The target is a DUF6504 domain-containing protein from an Anaerolineae bacterium.

Target sequence: MPTTIFQLITVELPVGAGHDALPAAFWWHGRRYEIAGYGRRWQDEDESWQHLLAQTRAGDTVELRRHGQTGEWQLARAWWQDAAV

Starting nanobody binder (both chains are numbered sequentially): QVQLVESGGGLVQAGGSLRLSCTASGRTSDLWNVAWFRQAPGKERDRVSAILLDTGYAWYHDSVKGRFTISRDNAKNTVYLQMNSLKPEDTAVYYCAAPSNRPSGSPSPYDYWGQGTQVTVSS

The predicted pose of the binder on its target:
């Protein structure tokens, strides 16, 4: 089962990237997670949240989301590679 | 829908090598990530390796680092797992898997699975 989180995070954008760029890393509970690549993206029907699947360099799969109005990011769900499947 | 088919399994002596293939068909443009899992008798299904299809970035579980190599040929919609220096504890059914393009609260991001291919490593 994924870990359901829905907590605000701090993201790092690539150097020189605009505000619409996808994160290169994020911080959650004092730990930095580098992103190795991106998967599916989708938007809520009311355009409130823009969602993104990503894989960390450690092999975790995460769902990140950005609020369409505020631009704030959340870690929505995580499939930690150390958790039982 | 995506369909995945594994091939290349078999019986091999310890220290030997095998190459597994995972060929995707159907809506393959939605694929971004392919992983290999294995399940030994009486054990949980474990992820062994994964590859990002656009960059070729590879992830390996520590138990296989240095022995297994994952690769892809996007033109053939195929991902390979080269398994070298095989040990009896590598004996398992090996599955390839890929995430769907519609996450639905599933317990796993990997919704598409092959039927598996048996790898048996004798001592």
């Amino acid at each position: 089962m994924p870990t359901t989180i829905f907590q605000l995070i701090t993201v790092e954008l690539p150097v020189g990237a605009g505000h619409d760029a996808l994160p290169a890393a994020f911080w959650w509970h004092g730990r930095r997670y580098e992103i190795a690549g991106y998967g599916r993206r989708w938007q809520d029907e009311d355009e409130s949240w823009q969602h993104l699947l990503a894989q960390t360099r450690a092999g975790d799969t995460v769902e990140l989301r950005r609020h369409g109005q505020t631009g704030e990011w959340q870690l929505a769900r995580a499939w930690w590679q150390d958790a039982a499947v | 829908q995506v369909q995945l088919v594994e091939s290349g399994g078999g019986l091999v002596q310890a220290g030997g090598s095998l190459r597994l293939s995972c060929t995707a068909s159907g809506r393959t443009s939605d694929l971004w990530n392919v992983a290999w899992f294995r399940q030994a008798p009486g054990k949980e299904r474990d992820r062994v390796s994964a590859i990002l299809l656009d960059t070729g970035y590879a992830w390996y579980h520590d138990s296989v680092k240095g022995r297994f190599t994952i690769s892809r040929d996007n033109a053939k919609n195929t991902v390979y797992l080269q398994m070298n220096s095989l040990k009896p504890e590598d004996t398992a059914v090996y599955y390839c898997a890929a995430p769907s393009n519609r996450p639905s609260g599933s317990p796993s991001p990997y919704d598409y699975w092959g039927q598996g291919t048996q790898v048996t490593v004798s001592s």

All structures and outcomes here are computed by a structural model, and none has been verified by measurement.

What happens when the binder's Thr55, in CDR2, is changed to Asn?

Predicted binding is greatly improved. Threonine makes no lasting contact with the target, whereas asparagine hydrogen-bonds to the backbone of target Ala36, probably because its amide reaches farther than a threonine hydroxyl. Binder Leu52 also gains packing against target Gly37, and binder Pro107 trades a backbone hydrogen bond with target Trp79 for one with Met1. This variant becomes the parent sequence, the best design so far and the basis for further substitutions.

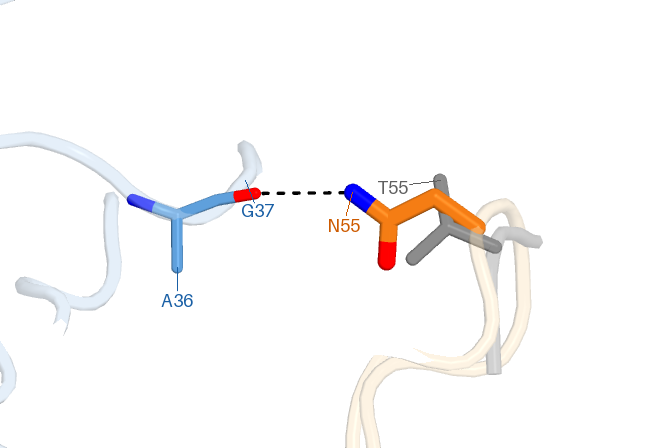
Thr55 to Asn beside target Ala36 and Gly37, with the old side chain gray, the new one orange and target residues blue. Only one of the repeated predictions is pictured each time, with dashes for its possible hydrogen bonds; the discussion ignores those that don't recur across predictions.

How does the binder fare with three CDR3 substitutions, Ser104 to Phe, Ser108 to Leu and Pro109 to Arg?

It is a far poorer predicted binder, and the parent sequence is kept. Both serines only graze target Trp79, with Ser104 also near Arg77, while Pro109 rests on target Thr61 and Trp79. The model cannot place the variant reliably. Three larger side chains may crowd this patch, but no single one can be blamed.

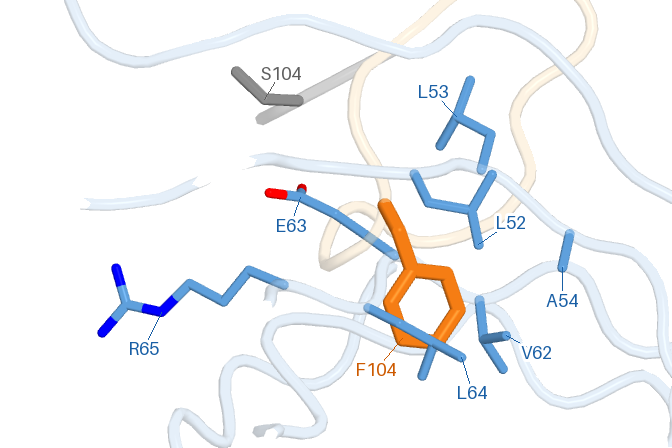
Ser104 to Phe, laid onto the parent's pose, near target Leu53, Glu63 and Arg65.

What about Leu52 to Phe in CDR2, together with Asn101 to Leu and Ser108 to Asn in CDR3?

The result is a large predicted loss, so the set is dropped. In the parent sequence, Leu52 lies against target Ala36, Gly37 and Gln55, Asn101 against target Arg40, and Ser108 just brushes target Trp79. The variant has no dependable docked position, and this trial alone cannot separate the three effects.

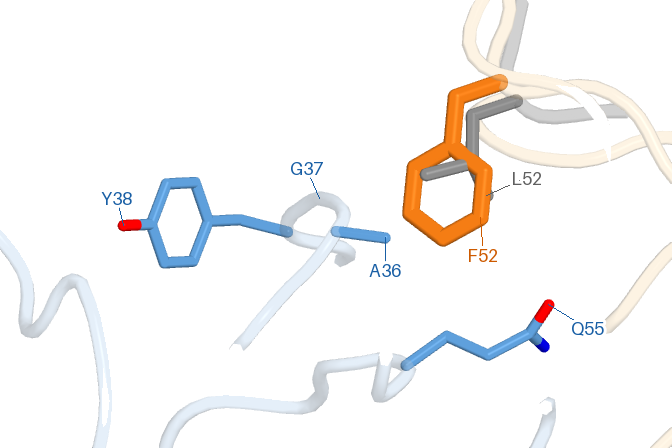
Leu52 to Phe with target Ala36, Gly37, Tyr38 and Gln55.

What is the effect of Asn101 to Arg?

This substitution is expected to hurt and is not kept. Asparagine packs against target Arg40, but arginine only skims Arg40 and Arg41, perhaps because like charges repel. The binder shifts, gaining a backbone hydrogen bond from its Arg102 and a salt bridge from its Asp111, both to target Arg40. These apparently do not make up for the costs, which include binder Leu52 leaving target Gly37 and binder Pro107 leaving target Met1.

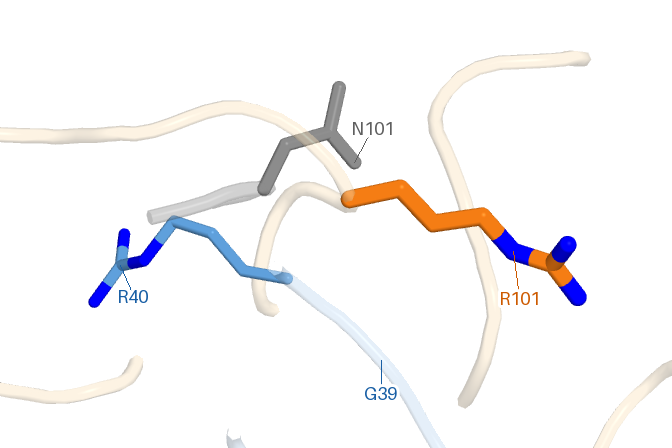
Asn101 to Arg near target Gly39 and Arg40, with the old binder laid onto the new pose.

What does Tyr57 to Arg do in CDR2?

It is predicted to destabilize the complex severely, and tyrosine stays. The tyrosine lies against target Ala36 and Arg57 and hydrogen-bonds to the backbone of that arginine. Its replacement still packs on target Ala36 and bonds to its backbone, but gives up both links to target Arg57. Binder Leu52 also loses target Gly37. An aromatic ring probably suits the neighboring arginine better than a second positive charge does.

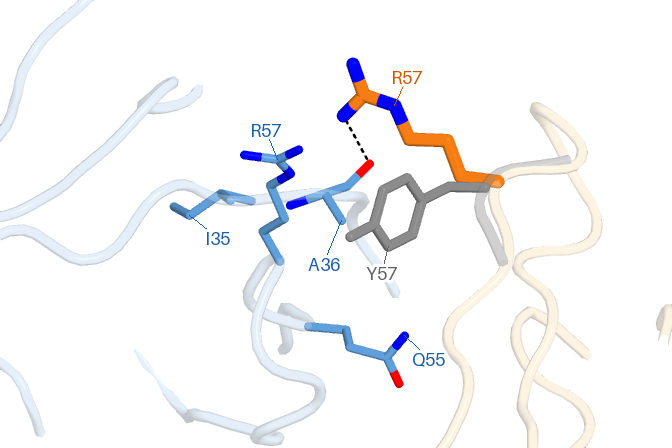
Binder Tyr57 to Arg among target Ile35, Ala36, Gln55 and Arg57.

How does Leu52 to Phe behave on its own?

Predicted binding is sharply reduced, and leucine is retained. Phenylalanine touches the same target residues, Ala36, Gly37 and Gln55, but contacts around it change. Binder Asn33 loses its hydrogen bond to target Gln55, and binder Pro107 comes away from target Met1. New contacts from binder Tyr110 to target Gln55 and binder Arg47 to target Gly59 do not compensate. The ring seems too bulky for this site, and it could be enough to explain the loss in the earlier triple that contained it.

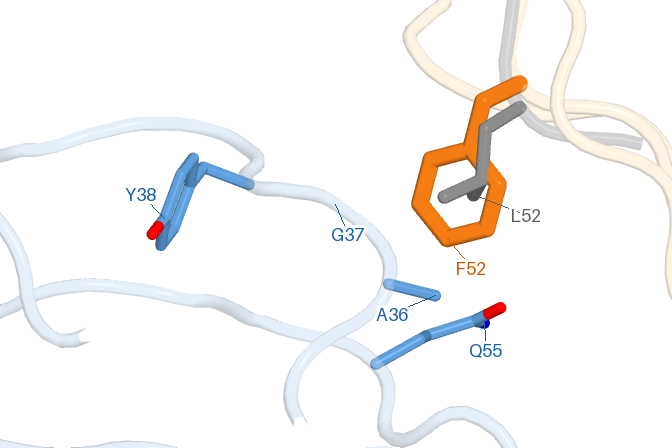
Leu52 to Phe alone, beside target Ala36, Gly37, Tyr38 and Gln55.

What follows from Trp32 to Lys in CDR1?

A large predicted loss follows, and the parent sequence stands. Tryptophan spreads across target Tyr38, Gly39, Ala54 and Gln55, whereas with lysine the model finds no convincing arrangement of the complex. Glycine and alanine leave a strand's surface open to a broad, flat ring, and a thin, charged chain is unlikely to cover it as well.

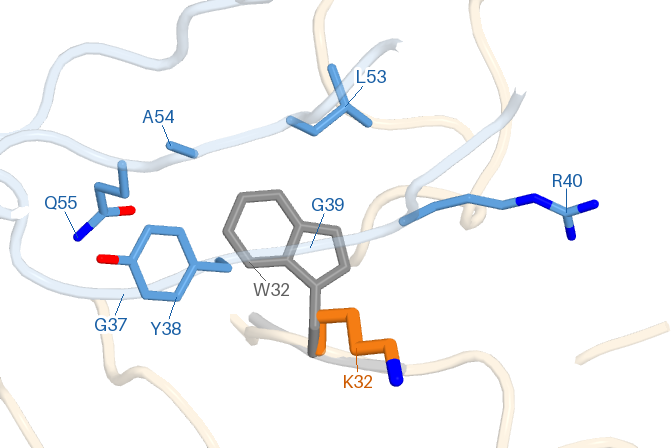
Trp32 to Lys, laid onto the parent's pose, with target Tyr38, Gly39, Ala54 and Gln55.

And Arg102 to Phe in CDR3?

This variant is a much poorer predicted binder and is set aside. Arginine packs against target Trp42, but with phenylalanine the binder's placement becomes uncertain. Although two aromatic residues can pair well, a rigid ring may not fit this part of the loop. The contacts do not settle the cause.

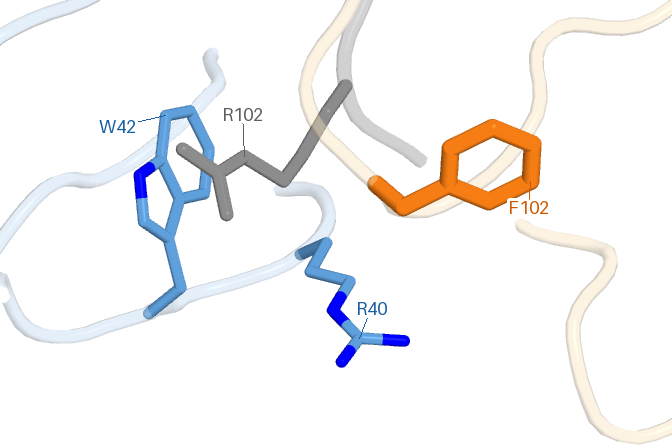
Arg102 to Phe, laid onto the parent's pose, near target Arg40 and Trp42.

What does the model make of Tyr57 to Asp?

It is expected to hurt badly and is not adopted. No reliable pose emerges to replace tyrosine's contacts with target Ala36 and Arg57. A negative charge might look like a natural partner for that arginine, but aspartate is short and has little surface for packing. With both charges faring poorly, the ring and its reach appear to matter more.

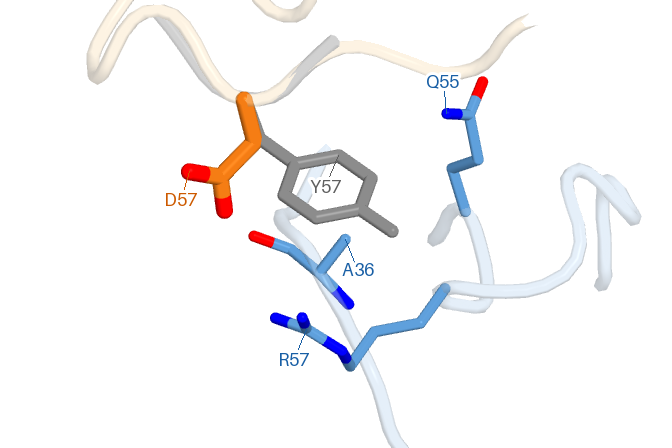
Tyr57 to Asp, laid onto the parent's pose, with target Ala36, Gln55 and Arg57.

How is the complex affected by Asn33 to Asp in CDR1?

Predicted binding is greatly reduced, so asparagine remains. Both side chains hydrogen-bond to target Gln55, and the only contact lost is the packing of binder Trp32 against that glutamine. This hardly explains so large an effect. One possibility is that partly burying a charge is costly where a neutral amide sits comfortably.

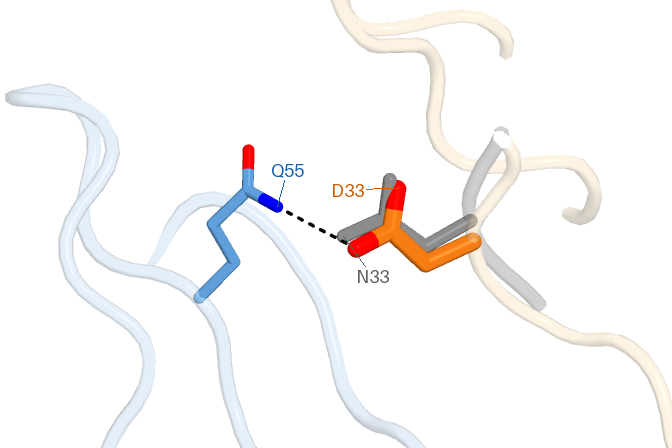
Asn33 to Asp next to target Gln55.

What comes of Tyr57 to Pro?

It is predicted to destabilize the complex strongly and is discarded. The model cannot dock this variant with confidence. Proline has neither tyrosine's aromatic face for target Ala36 and Arg57 nor its hydroxyl, and its constrained backbone may also distort CDR2.

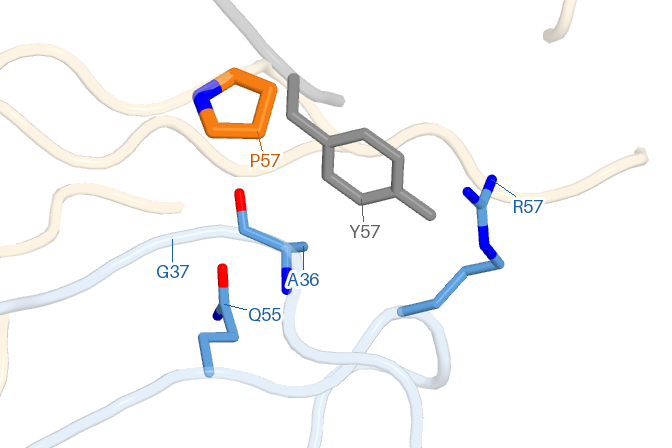
Tyr57 to Pro with target Ala36, Gly37, Gln55 and Arg57.

What happens when Asn55 to Leu, Asn101 to Asp and Pro103 to Leu are combined?

Together they give a large predicted loss, and none is carried forward. In the parent sequence, Asn55 bonds to the backbone of target Ala36, Asn101 lies against target Arg40, and Pro103 against target Leu53 and Trp79. The variant has no trustworthy pose. Leucine's side chain cannot make Asn55's hydrogen bond, but either CDR3 substitution could also contribute.

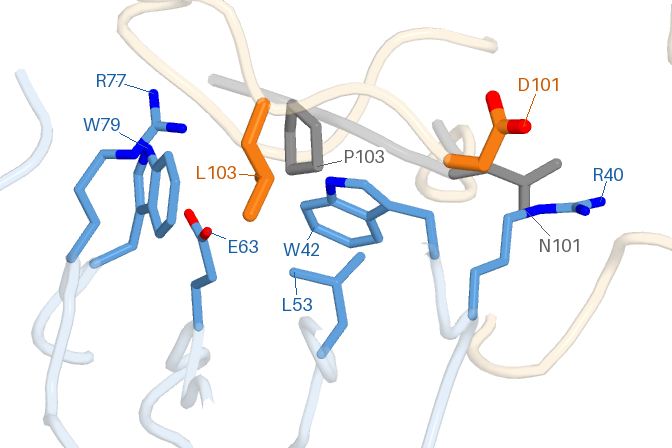
Pro103 to Leu and Asn101 to Asp, with target Arg40, Trp42, Leu53 and Trp79.

What about Ser104 to Thr in CDR3?

Predicted binding is essentially unchanged, and the parent sequence keeps its serine. Serine lightly touches target Arg77 and Trp79, and threonine only Arg77. The backbone hydrogen bond between binder Pro107 and target Met1 disappears at no evident cost, suggesting that it matters little.

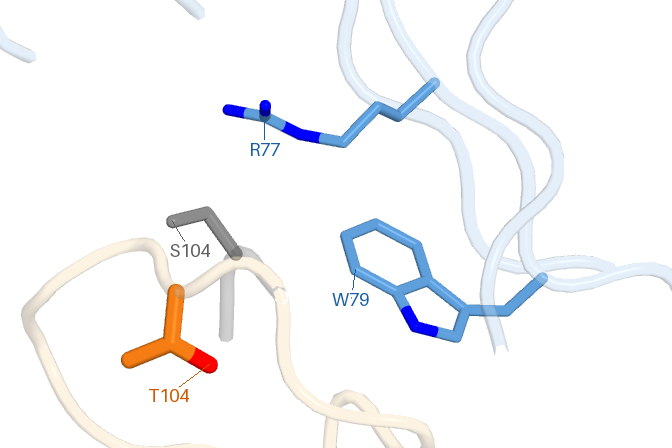
Ser104 to Thr near target Arg77 and Trp79.

How does the design respond to Trp59 to Asp in CDR2?

It becomes a far poorer predicted binder, so tryptophan stays. The tryptophan covers target Ala58, Gly59 and Gln81 and hydrogen-bonds to the backbone of Ala58. Aspartate merely brushes target Arg57, Ala58 and Gly59, and new packing between binder Arg47 and target Gln81 does not make up the difference. This loop of the target seems to need a large surface laid against it.

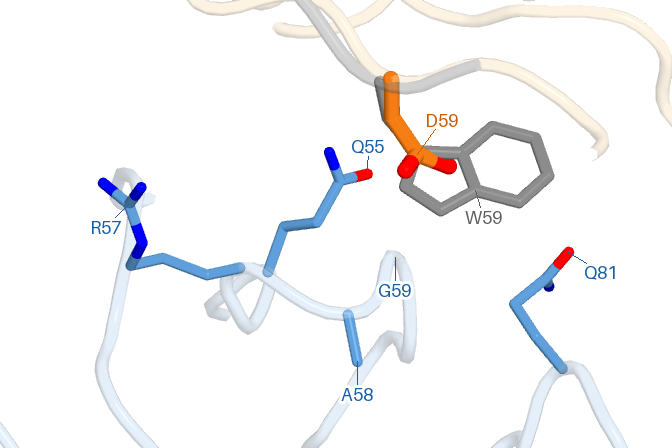
Trp59 to Asp with target Arg57, Ala58, Gly59 and Gln81.

What is the result of Arg102 to Leu?

There is no appreciable change in predicted binding, and the substitution is not taken up in this trial. Arginine's packing on target Trp42 gives way to a faint contact with target Arg40. Neither the charge nor the Trp42 contact appears essential, so the earlier loss with phenylalanine more likely reflects that ring's shape.

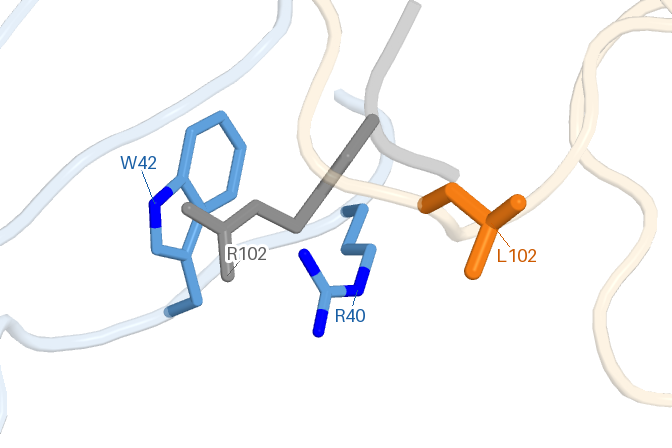
Arg102 to Leu beside target Arg40 and Trp42.

How does Asn101 to Leu fare by itself?

It brings a predicted gain, and the variant becomes the new parent sequence. Both residues pack against target Arg40, so the contacts alone do not explain the difference. Leucine may suit the hydrocarbon stem of that arginine better than a polar amide does, without the charge that Asn101 to Arg introduced. Its earlier pairing with Phe52 and Asn108 shows how a favorable substitution can be hidden in a group.

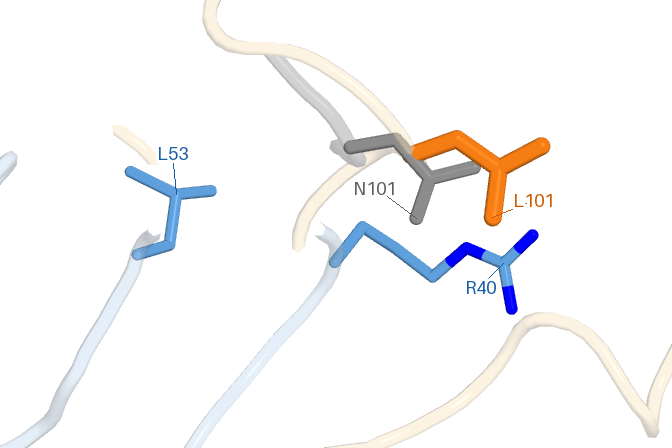
Asn101 to Leu near target Arg40 and Leu53.

What do Pro99 to Ile, Arg102 to Leu and Pro109 to Leu do together in CDR3?

Predicted binding is greatly improved, and all three enter the parent sequence. Ile99 lightly touches target Arg40, where proline had no stable contact. Leu102 exchanges arginine's packing on target Trp42 for a backbone hydrogen bond to Arg40, and Leu109 rests on target Thr61 and Trp79 as proline did.

The pose shifts as well. Binder Ser100 gains a backbone hydrogen bond to target Arg40, binder Trp32 bonds to the backbone of target Tyr38, and binder framework residue Phe37 meets target Val85. Meanwhile binder Leu101 leaves target Arg40, binder Pro103 leaves target Trp42, and binder Arg47 loses a hydrogen bond to target Gln81. Removing two prolines may let the loop settle along the target's strand. Leu102 alone was neutral in the previous parent sequence, but the gain cannot be assigned to any one substitution.

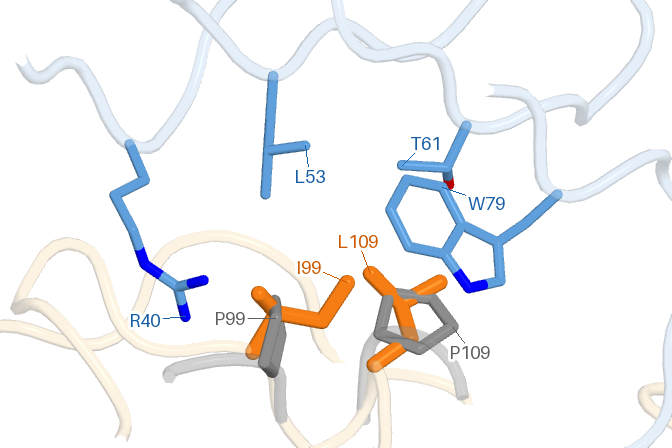
Pro109 to Leu and Pro99 to Ile, with target Arg40, Leu53, Thr61 and Trp79.

What happens with Leu102 to Val?

Predicted binding stays about the same, and leucine is kept. The backbone hydrogen bond to target Arg40 becomes a glancing contact, so that bond alone is unlikely to account for the preceding gain. Either aliphatic side chain seems acceptable here.

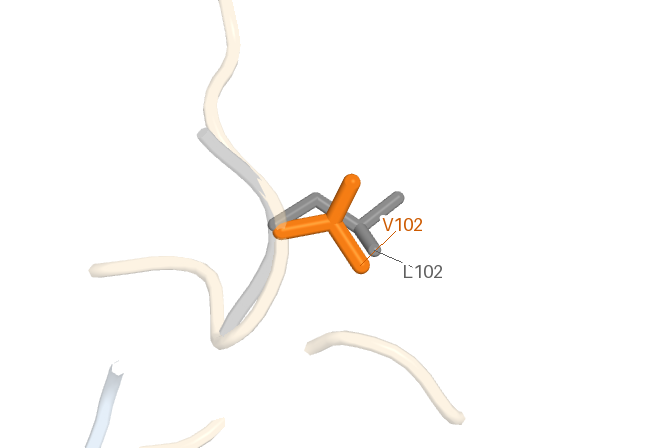
Leu102 to Val, with no target residue close enough to be drawn.

Which design comes out best overall?

It is the one carrying Thr55 to Asn, Pro99 to Ile, Asn101 to Leu, Arg102 to Leu and Pro109 to Leu. It is a far better predicted binder than the starting nanobody, and its interface is modelled with confidence.

Its sequence is: QVQLVESGGGLVQAGGSLRLSCTASGRTSDLWNVAWFRQAPGKERDRVSAILLDNGYAWYHDSVKGRFTISRDNAKNTVYLQMNSLKPEDTAVYYCAAISLLPSGSPSLYDYWGQGTQVTVSS

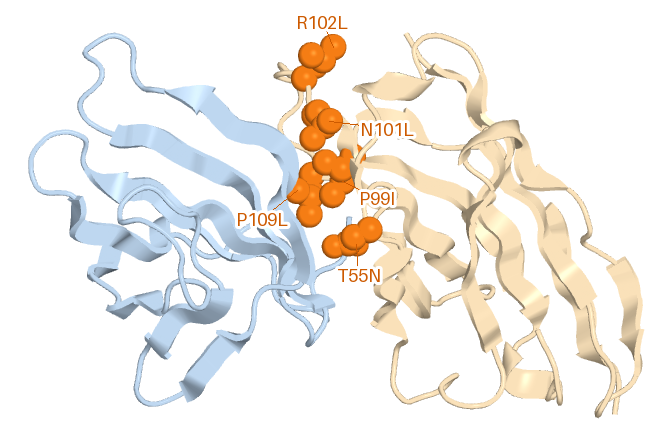
The whole final complex, with the target pale blue, the binder pale orange and side chains that differ from the start as orange spheres.

What does this target want from a binder?

The predictions favor broad aromatic side chains at three binder positions: Trp32 over target Tyr38, Gly39 and Leu53 to Gln55, Tyr57 against target Ala36 and Arg57, and Trp59 on target Ala58, Gly59 and Gln81. Nearby, they favor leucine at binder position 52 and neutral amides at 33 and 55, which hydrogen-bond to target Gln55 and the Ala36 backbone, respectively.

In CDR3, they favor leucine at 101, which ends up against target Gly39, and the combination of Ile99, Leu102 and Leu109, the last on target Thr61 and Trp79. In the best design, target Arg40 is held by the binder's backbone at 100 and 102 and by a salt bridge from Asp111. Framework residues add contacts that were not tested directly, with Phe37 and Trp113 on target Val85 and Arg47 bonded to the backbone of target Gly59.

Binder position 102 tolerates leucine or valine, and 104 serine or threonine. The predictions argue against charged replacements for the three aromatic residues, proline at 57, aspartate at 33, arginine at 101, and phenylalanine at 52 or 102.